# Substitutions in a minibinder against LYR motif-containing protein 2

Target, LYR motif-containing protein 2 from Micromonas: MDLQGFIVRGQVLSLMRQLIRATRNAPSDARAELRAEIRRCFEQAKGHADRVTVKHLLSDGRLKLKMLKEMVGFTT

Starting binder, 91 residues: MFEKKLKKALKKMEKERKKIEDTVDDEDDLENAANRLSISLALIYNDLEILAEDNPDKEEAKRFLKEFEKRMNEEFAILDKKMEKLRKANQ

Co-folded model of the target and the binder:
């Protein structure tokens, strides 16, 4: 593993932070459901935490973050 | 209640890191254990971030979340040193 391994672990925490904070802008009735979905994705990845699973978590999570920001109008 | 939950999370973080450091001696197993720990800590951070939203002292909550992040980085630095030693031993 090269020095990129240090960056990956920081990216996991940063992704979680961004996802949770983005849900603050969601309607109150959807917020709990969105947060439960985020938790479910991370719990599934924890079960098989090899390099491929972590990369998948980051890729899918970033896509979901983009979609969430567009849904709540965060990009403008 | 927020500070108590933070202290418990910090103790668990250190305990899990020590277990990994003491018991895992294979390069691939160490990487997987470190990844599992990072995801586990992100889940704990999620709970703390949500709890911080309800904390009446917002600046205190920010300091404690920053302390969690700092301690996490310190714990992973220990595991990264072990990884580097394992890789050098395999050259």
């Amino acid at each position: 593993m090269d020095l990129q391994g240090f960056i990956v672990r920081g990216q996991v925490l940063s992704l979680m932070r961004q996802l949770i904070r983005a849900t603050r802008n969601a309607p109150s009735d959807a917020r709990a459901e969105l947060r439960a979905e985020i938790r479910r994705c991370f719990e599934q990845a924890k079960g098989h935490a090899d390099r491929v699973t972590v990369k998948h978590l980051l890729s899918d999570g970033r896509l979901k973050l983009k979609m969430l920001k567009e849904m709540v109008g965060f990009t403008t | 209640m927020f500070e108590k939950k933070l202290k418990k999370a910090l103790k668990k973080m250190e305990k899990e890191r020590k277990k990994i450091e003491d018991t895992v001696d294979d390069e691939d197993d160490l990487e997987n254990a470190a990844n599992r720990l990072s995801i586990s800590l992100a889940l704990i951070y999620n709970d703390l971030e949500i709890l911080a939203e309800d904390n009446p002292d917002k600046e205190e909550a920010k300091r404690f979340l920053k302390e969690f992040e700092k301690r996490m980085n310190e714990e992973f630095a220990i595991l990264d040193k072990k990884m580097e030693k394992l890789r050098k031993a395999n050259q």

The site is mostly helical. Target F6, L13, M16, I20, F42, V54 and L57 provide nonpolar surface, amid the positive charges of target R9, R17, R21, R24, R35, R39 and R51. The binder meets it with helices 2 and 3.

All structures and outcomes here are computed, with each effect coming from a comparison of predicted interfaces rather than a measurement. Every candidate is built on the running best, initially the starting design. Residues belong to the binder unless labelled as the target's.

## 1. Y45F + I50Y + E69D

The Y45F + I50Y + E69D variant is predicted to bind much less tightly than the running best. Without the hydroxyl, F45 cannot hydrogen bond to target R17, and both F45 and the shorter D69 lose contact with target L13. Y50 keeps the old packing on target I20 and R35, so the losses around target L13 and R17 seem the likelier cause.

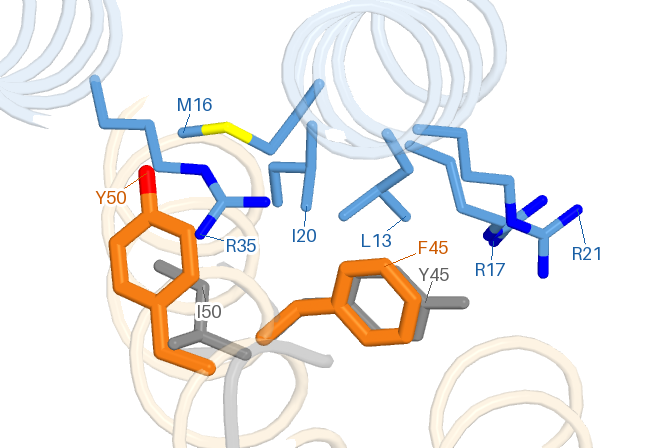
Y45F and I50Y near target L13, R17, I20 and R35, with old side chains gray, new ones orange and target residues blue. In every panel, a dashed line is a polar contact in that particular model; a bond that most other predictions lack is treated as absent in the text.

## 2. E53G + E69K + R87N

Here E53G + E69K + R87N sharply lowers predicted binding, and the binder cannot be placed with confidence. E53 pairs with target R24 and R35, and E69 with target R17, while R87 only grazes target D2. Removing one acid and reversing the other plausibly spoils the charge match.

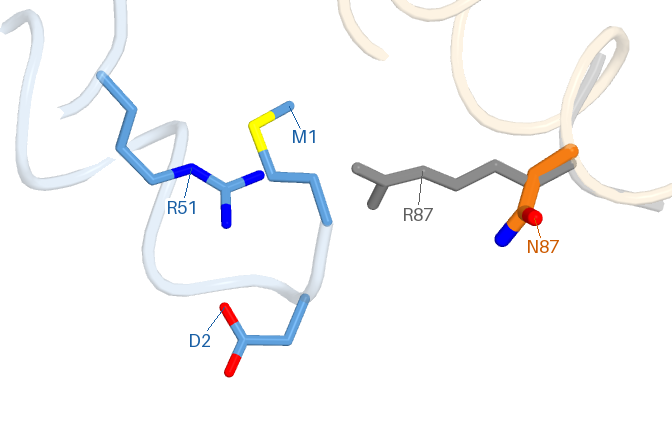
R87N near target M1, D2 and R51, with the variant laid onto the earlier design's pose.

## 3. E31Q + L43N + M83L

Carrying E31Q + L43N + M83L, the binder forms a far weaker modelled interaction than the running best, with no reliable pose. L43N puts a polar amide where leucine rests against target R39, F42, E43 and K46, and E31Q removes the charge that pairs with target R51. Either could be costly, whereas M83 has no steady contact to lose.

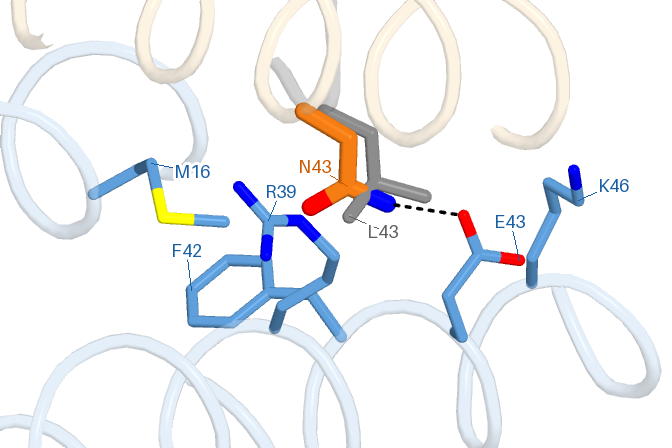
L43N among target R39, F42, E43 and K46.

## 4. I39R + S40Y + I50D + E53Q

The I39R + S40Y + I50D + E53Q variant is expected to bind much less tightly, and its placement is uncertain. I39 normally nestles among target F42, A45, K46 and L57, probably a poor place to bury a charge. The candidate also gives up the isoleucine against target I20 and the acid facing target R24 and R35.

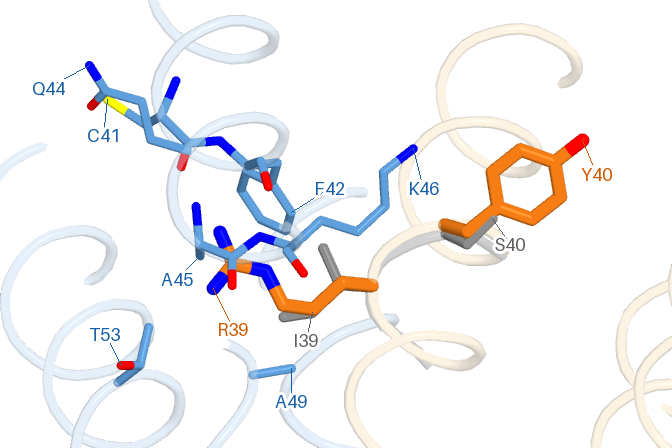
I39R and S40Y near target F42, A45 and K46, overlaid on the earlier design's pose.

## 5. E27K + E49R + E53D

Here E27K + E49R + E53D greatly lowers computed binding. E49 forms salt bridges with target R21 and R24, and R49 brings a positive charge beside those same arginines. That repulsion is the likeliest cause, since D53 keeps its salt bridges and position 27 has no steady contact either way. Y45 also loses its hydrogen bond to target R17.

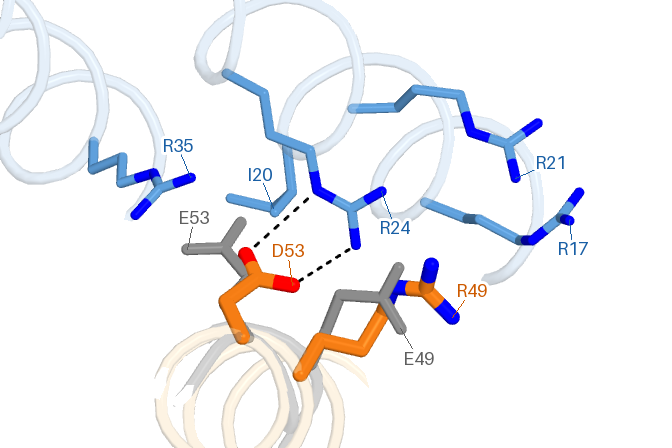
E49R and E53D facing target R21, R24 and R35.

## 6. E27N + E31L + S40N + E53S

With E27N + E31L + S40N + E53S, the predicted interaction is far weaker than that of the running best. No dependable pose emerges, so only the old contacts offer clues. E27 and S40 hardly engage the target, which points to the lost acids: E31 opposite target R51, and E53 opposite target R24 and R35.

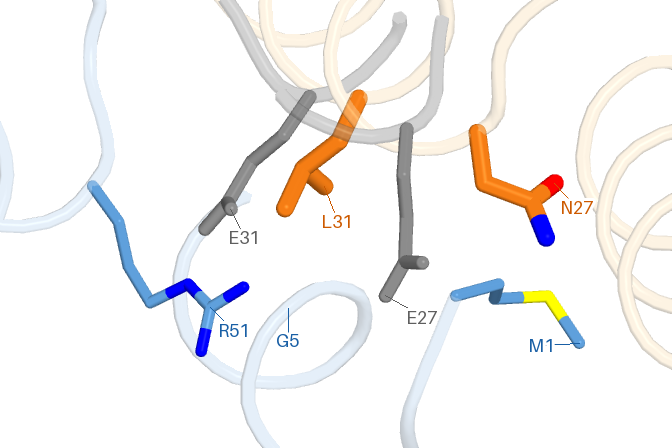
E31L and E27N with target M1, G5 and R51.

## 7. N46G + I50E + K62E

The N46G + I50E + K62E variant is predicted to bind much more tightly than the running best. E50 still lies against target R35 and adds a salt bridge to target R39. E62 pairs with target R21, where lysine has no steady contact. G46 gives up most of the packing on target M16 and I20, and A42 trades target M16 for target V12.

Better charge matching may explain the gain, as may extra room at position 46, but neither is isolated. All three substitutions carry forward.

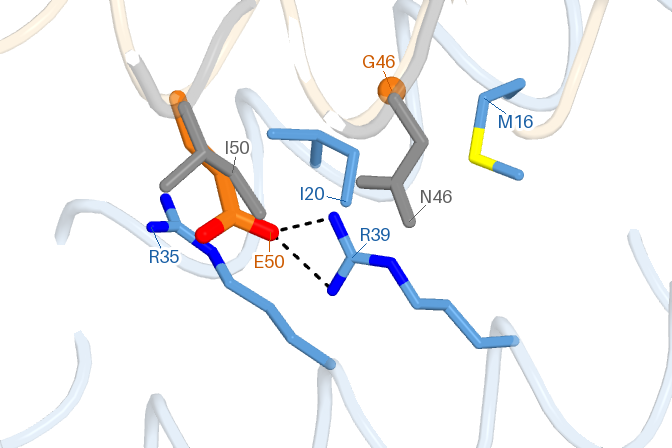
I50E and N46G beside target M16, I20, R35 and R39.

## 8. E31R + L65T + D80N

Here E31R + L65T + D80N lowers predicted binding. R31 gains a salt bridge with target D2 but sits near the like charge of target R51, the former partner of E31. Neutral N80 loses the salt bridge to target R9. T65 loses a faint contact with target R21, and E62 stops pairing with that arginine too. The new pair apparently cannot repay these losses.

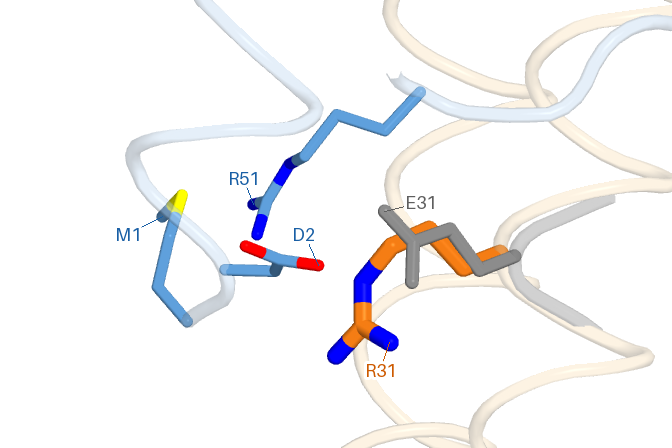
E31R near target M1, D2 and R51.

## 9. N32I + Y45L + N73M + D80Q

Carrying N32I + Y45L + N73M + D80Q, the binder forms a stronger modelled interaction than the running best. M73 covers target F6 and G10 from a previously unengaged position, and I32 firms up a glancing contact with target A49. L45 retains the packing on target L13 and R17. Q80 swaps a salt bridge with target R9 for a hydrogen bond, adds another to the backbone of target D2, and touches target F6.

Wider nonpolar coverage is a reasonable explanation, though the credit belongs to the set. All four substitutions join the running best.

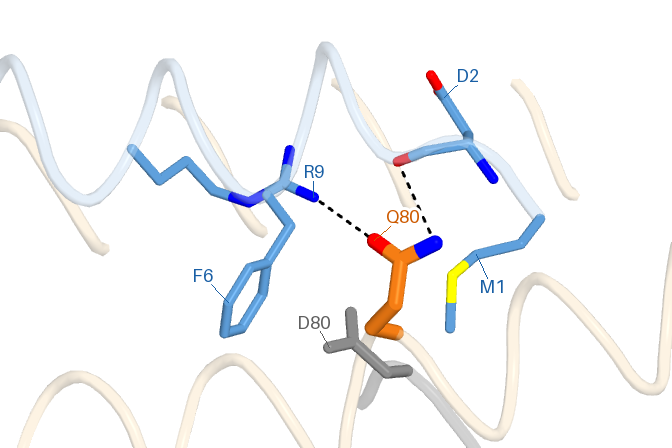
D80Q among target M1, D2, F6 and R9.

## 10. A34M + L65R + F76L + A77G

The A34M + L65R + F76L + A77G variant is expected to bind less tightly. The F76 ring spans target F6, R9 and L13, whereas leucine only brushes the latter two. R65 adds positive charge beside target R17 and R21. Both look unfavorable, and G77 may loosen helix 3. M34 simply keeps the contact with target R9.

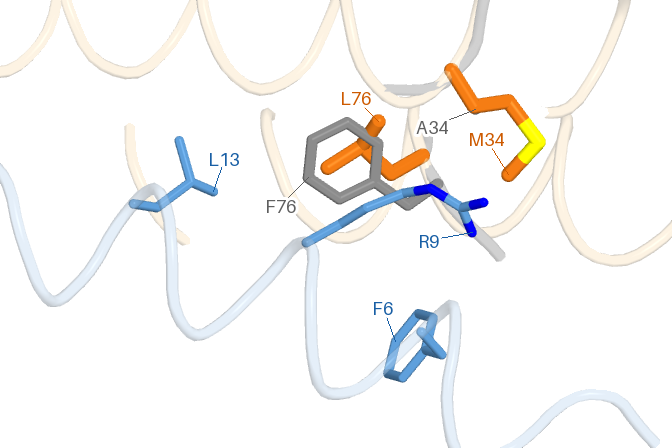
F76L and A34M near target F6, R9 and L13.

## 11. I39M + L43I + E53R

Here I39M + L43I + E53R lowers computed binding. R53 replaces a salt bridge to target R35 with like charge near target R31 and R35, the clearest suspect. I43 keeps the same neighbors, but M39 shifts off target F42 toward target V12 and V54, and A42 loses target V12 and L13, so packing may contribute.

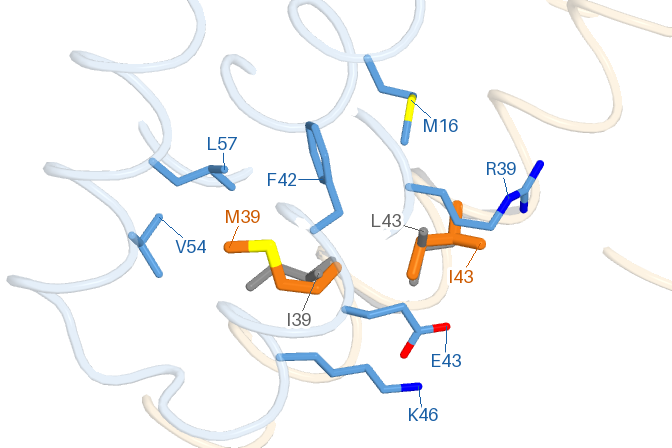
I39M and L43I with target R39, F42, K46, V54 and L57.

## 12. A34R + E62K + E69H + F76L

With A34R + E62K + E69H + F76L, the predicted interaction is weaker than that of the running best. K62 loses the salt bridges to target R17 and R21, and H69 stays on target L13 but no longer pairs with target R17. L76 drops target F6 and L13, while R34 moves from target R9 to target G5. Charge and packing losses probably add up.

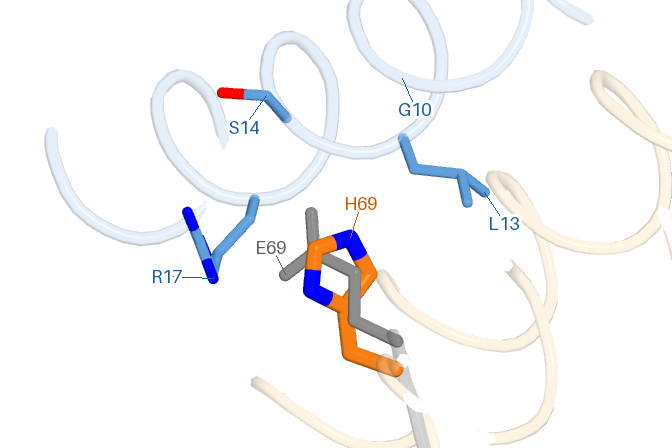
E69H beside target G10, L13, S14 and R17.

## 13. S38W + S40Y + E62Q + M83W

The S38W + S40Y + E62Q + M83W variant is predicted to bind far less tightly. W38 gains target V12, L13 and a hydrogen bond to the backbone of target R9, yet A42 loses target V12 and I32 loses target A49. The bulky ring may wedge the helices apart. Q62 also reduces the salt bridges with target R17 and R21 to hydrogen bonds, while Y40 and W83 scarcely reach the target.

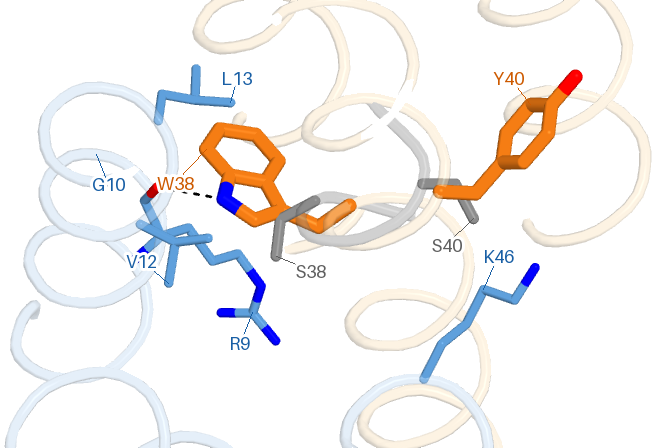
S38W and S40Y near target R9, V12, L13 and K46.

## 14. S38A + S40R + L65N

Here S38A + S40R + L65N lowers modelled binding. A38 rests on target R9 as serine does, but R40 brings like charge near target K46. N65 exchanges packing on target R17 for a backbone hydrogen bond, and E62 loses its salt bridge to that arginine. Positions 40 and 65 therefore seem the likelier causes.

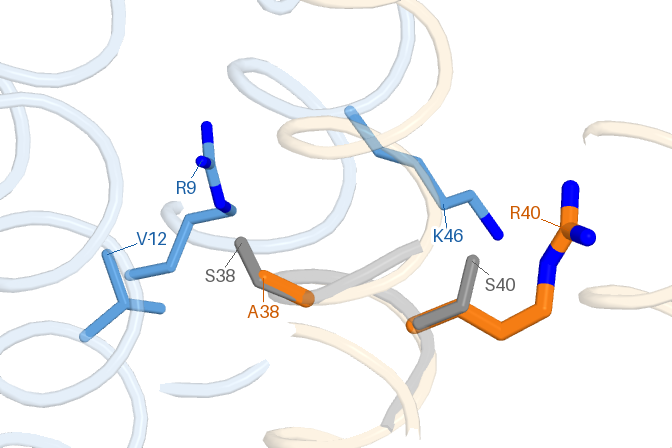
S38A and S40R with target R9, V12 and K46.

## 15. E31A + A42L + L45F + E50P

Carrying E31A + A42L + L45F + E50P, the binder forms a much weaker predicted interaction, with no trustworthy pose. A42 fits among target V12, L13, M16 and F42, where leucine may be too large. Proline is likely to distort helix 2, and the acids pairing with target R39 and R51 are gone. Any effect of F45 at target L13 and R17 is hidden among these.

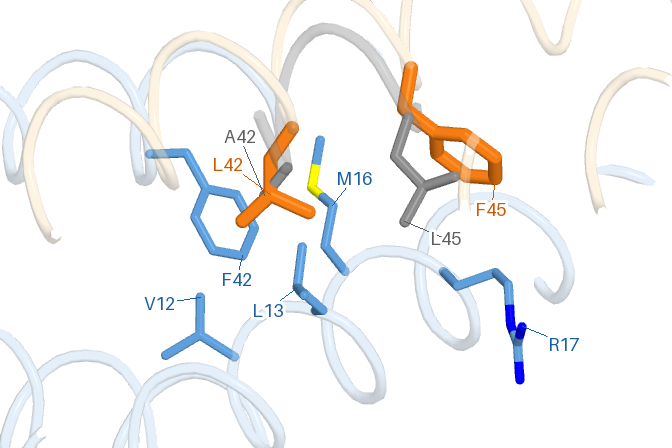
A42L and L45F among target V12, L13, M16, R17 and F42.

## 16. A34S + E49R + E62L + E84A

The A34S + E49R + E62L + E84A variant is expected to bind far less tightly and cannot be reliably positioned. E49 and E62 both pair with target R17 and R21. Reversing one charge and removing the other probably matters more than altering A34 at target R9 or E84 at target M1. This agrees with candidate 5, though neither isolates E49R.

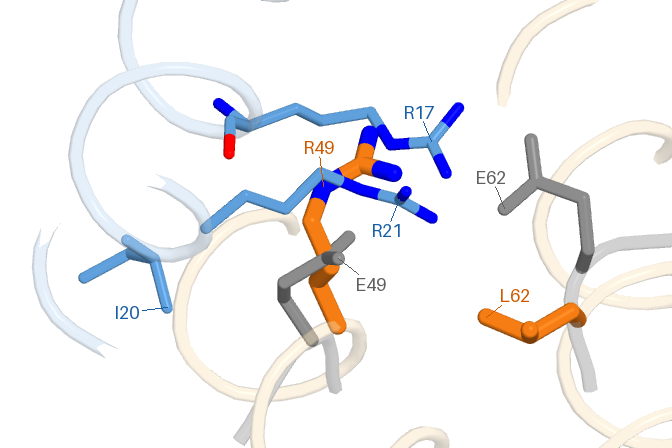
E49R and E62L near target R17, I20 and R21, superimposed on the earlier design's pose.

## 17. I32F + N35S + A77V

Here I32F + N35S + A77V lowers predicted binding. F32 spreads from target A49 onto target H48 and D50, and V77 gains target F6. However, S35 appears too short to replace N35, which hydrogen bonds to target R9 and the backbone of target A49 while touching target V54. R36 also loses its hydrogen bond to the backbone of target K46. These losses seem to outweigh the added packing.

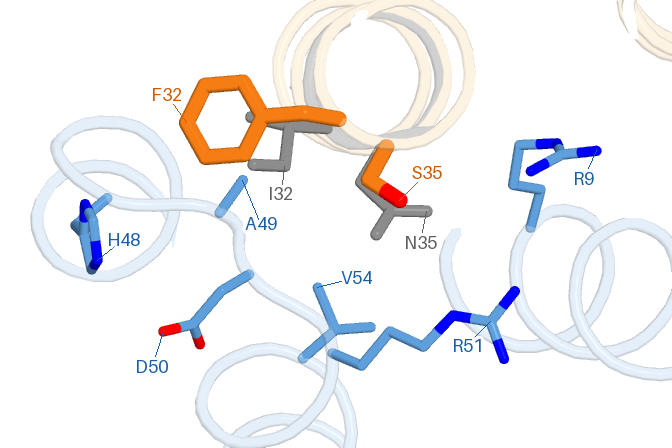
N35S and I32F near target R9, H48, A49, D50 and V54.

## 18. I39L + G46A + E50I + E62Q

With I39L + G46A + E50I + E62Q, the computed interaction roughly matches that of the running best, which stays in place. L39 keeps target F42, A45 and K46 and trades target L57 for target V12 and A49. A46 settles against target M16 and I20. I50 loses the salt bridge to target R39, and Q62 keeps only a hydrogen bond to target R21. Added packing may offset the lost charges, so the salt bridges from candidate 7 appear replaceable.

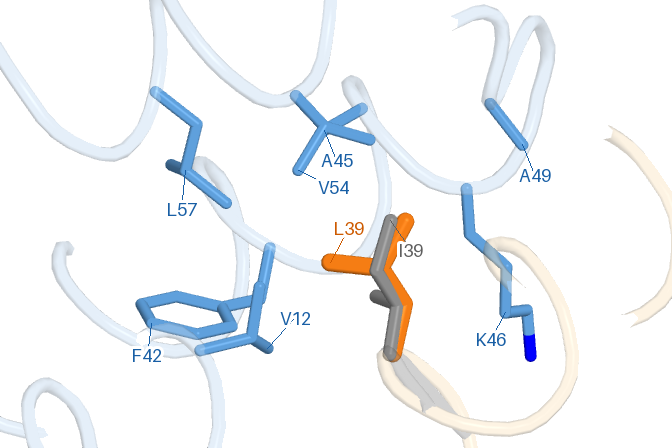
I39L among target V12, F42, A45, K46, A49 and L57.

## The overall best design

Candidate 9 is the overall best, carrying N32I + Y45L + N46G + I50E + K62E + N73M + D80Q. It is predicted to bind far more tightly than the start, with a confidently modelled interface.

Its sequence: MFEKKLKKALKKMEKERKKIEDTVDDEDDLEIAANRLSISLALILGDLEELAEDNPDKEEAERFLKEFEKRMMEEFAILQKKMEKLRKANQ

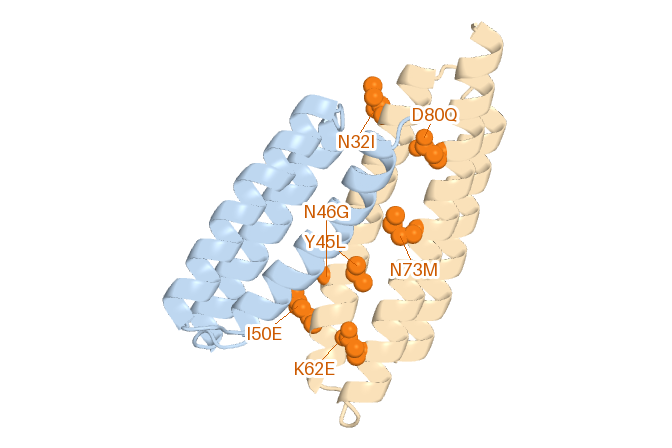
The whole final complex, with the target pale blue, the binder pale orange and side chains that differ from the start as orange spheres.

## What this target wants from a binder

Because the substitutions come in groups, preferences at single positions are inferences. The predictions favor a nonpolar middle on helix 2: isoleucine or leucine at 39 and leucine at 43 against target F42, a small A42, and leucine at 45 against target L13. Positions 38 and 46 seem best kept small, and N35 supplies hydrogen bonds that serine cannot. On helix 3, the favored set is M73, an aromatic F76 and Q80 around target F6 and R9.

Around that core, the predictions favor acids facing the target's arginines: E49 at target R17 and R21, E53 at target R35, E69 at target R17 and E31 at target R51. E50 and E62 suit the same pattern, although neutral residues there are tolerated alongside other packing changes.

The predictions disfavor positive charge beside the target's basic residues, polar or charged side chains at 39 and 43, bulk at 38 and 42, and proline within helix 2. New contacts seem to help most when they leave the existing packing and hydrogen bonds in place.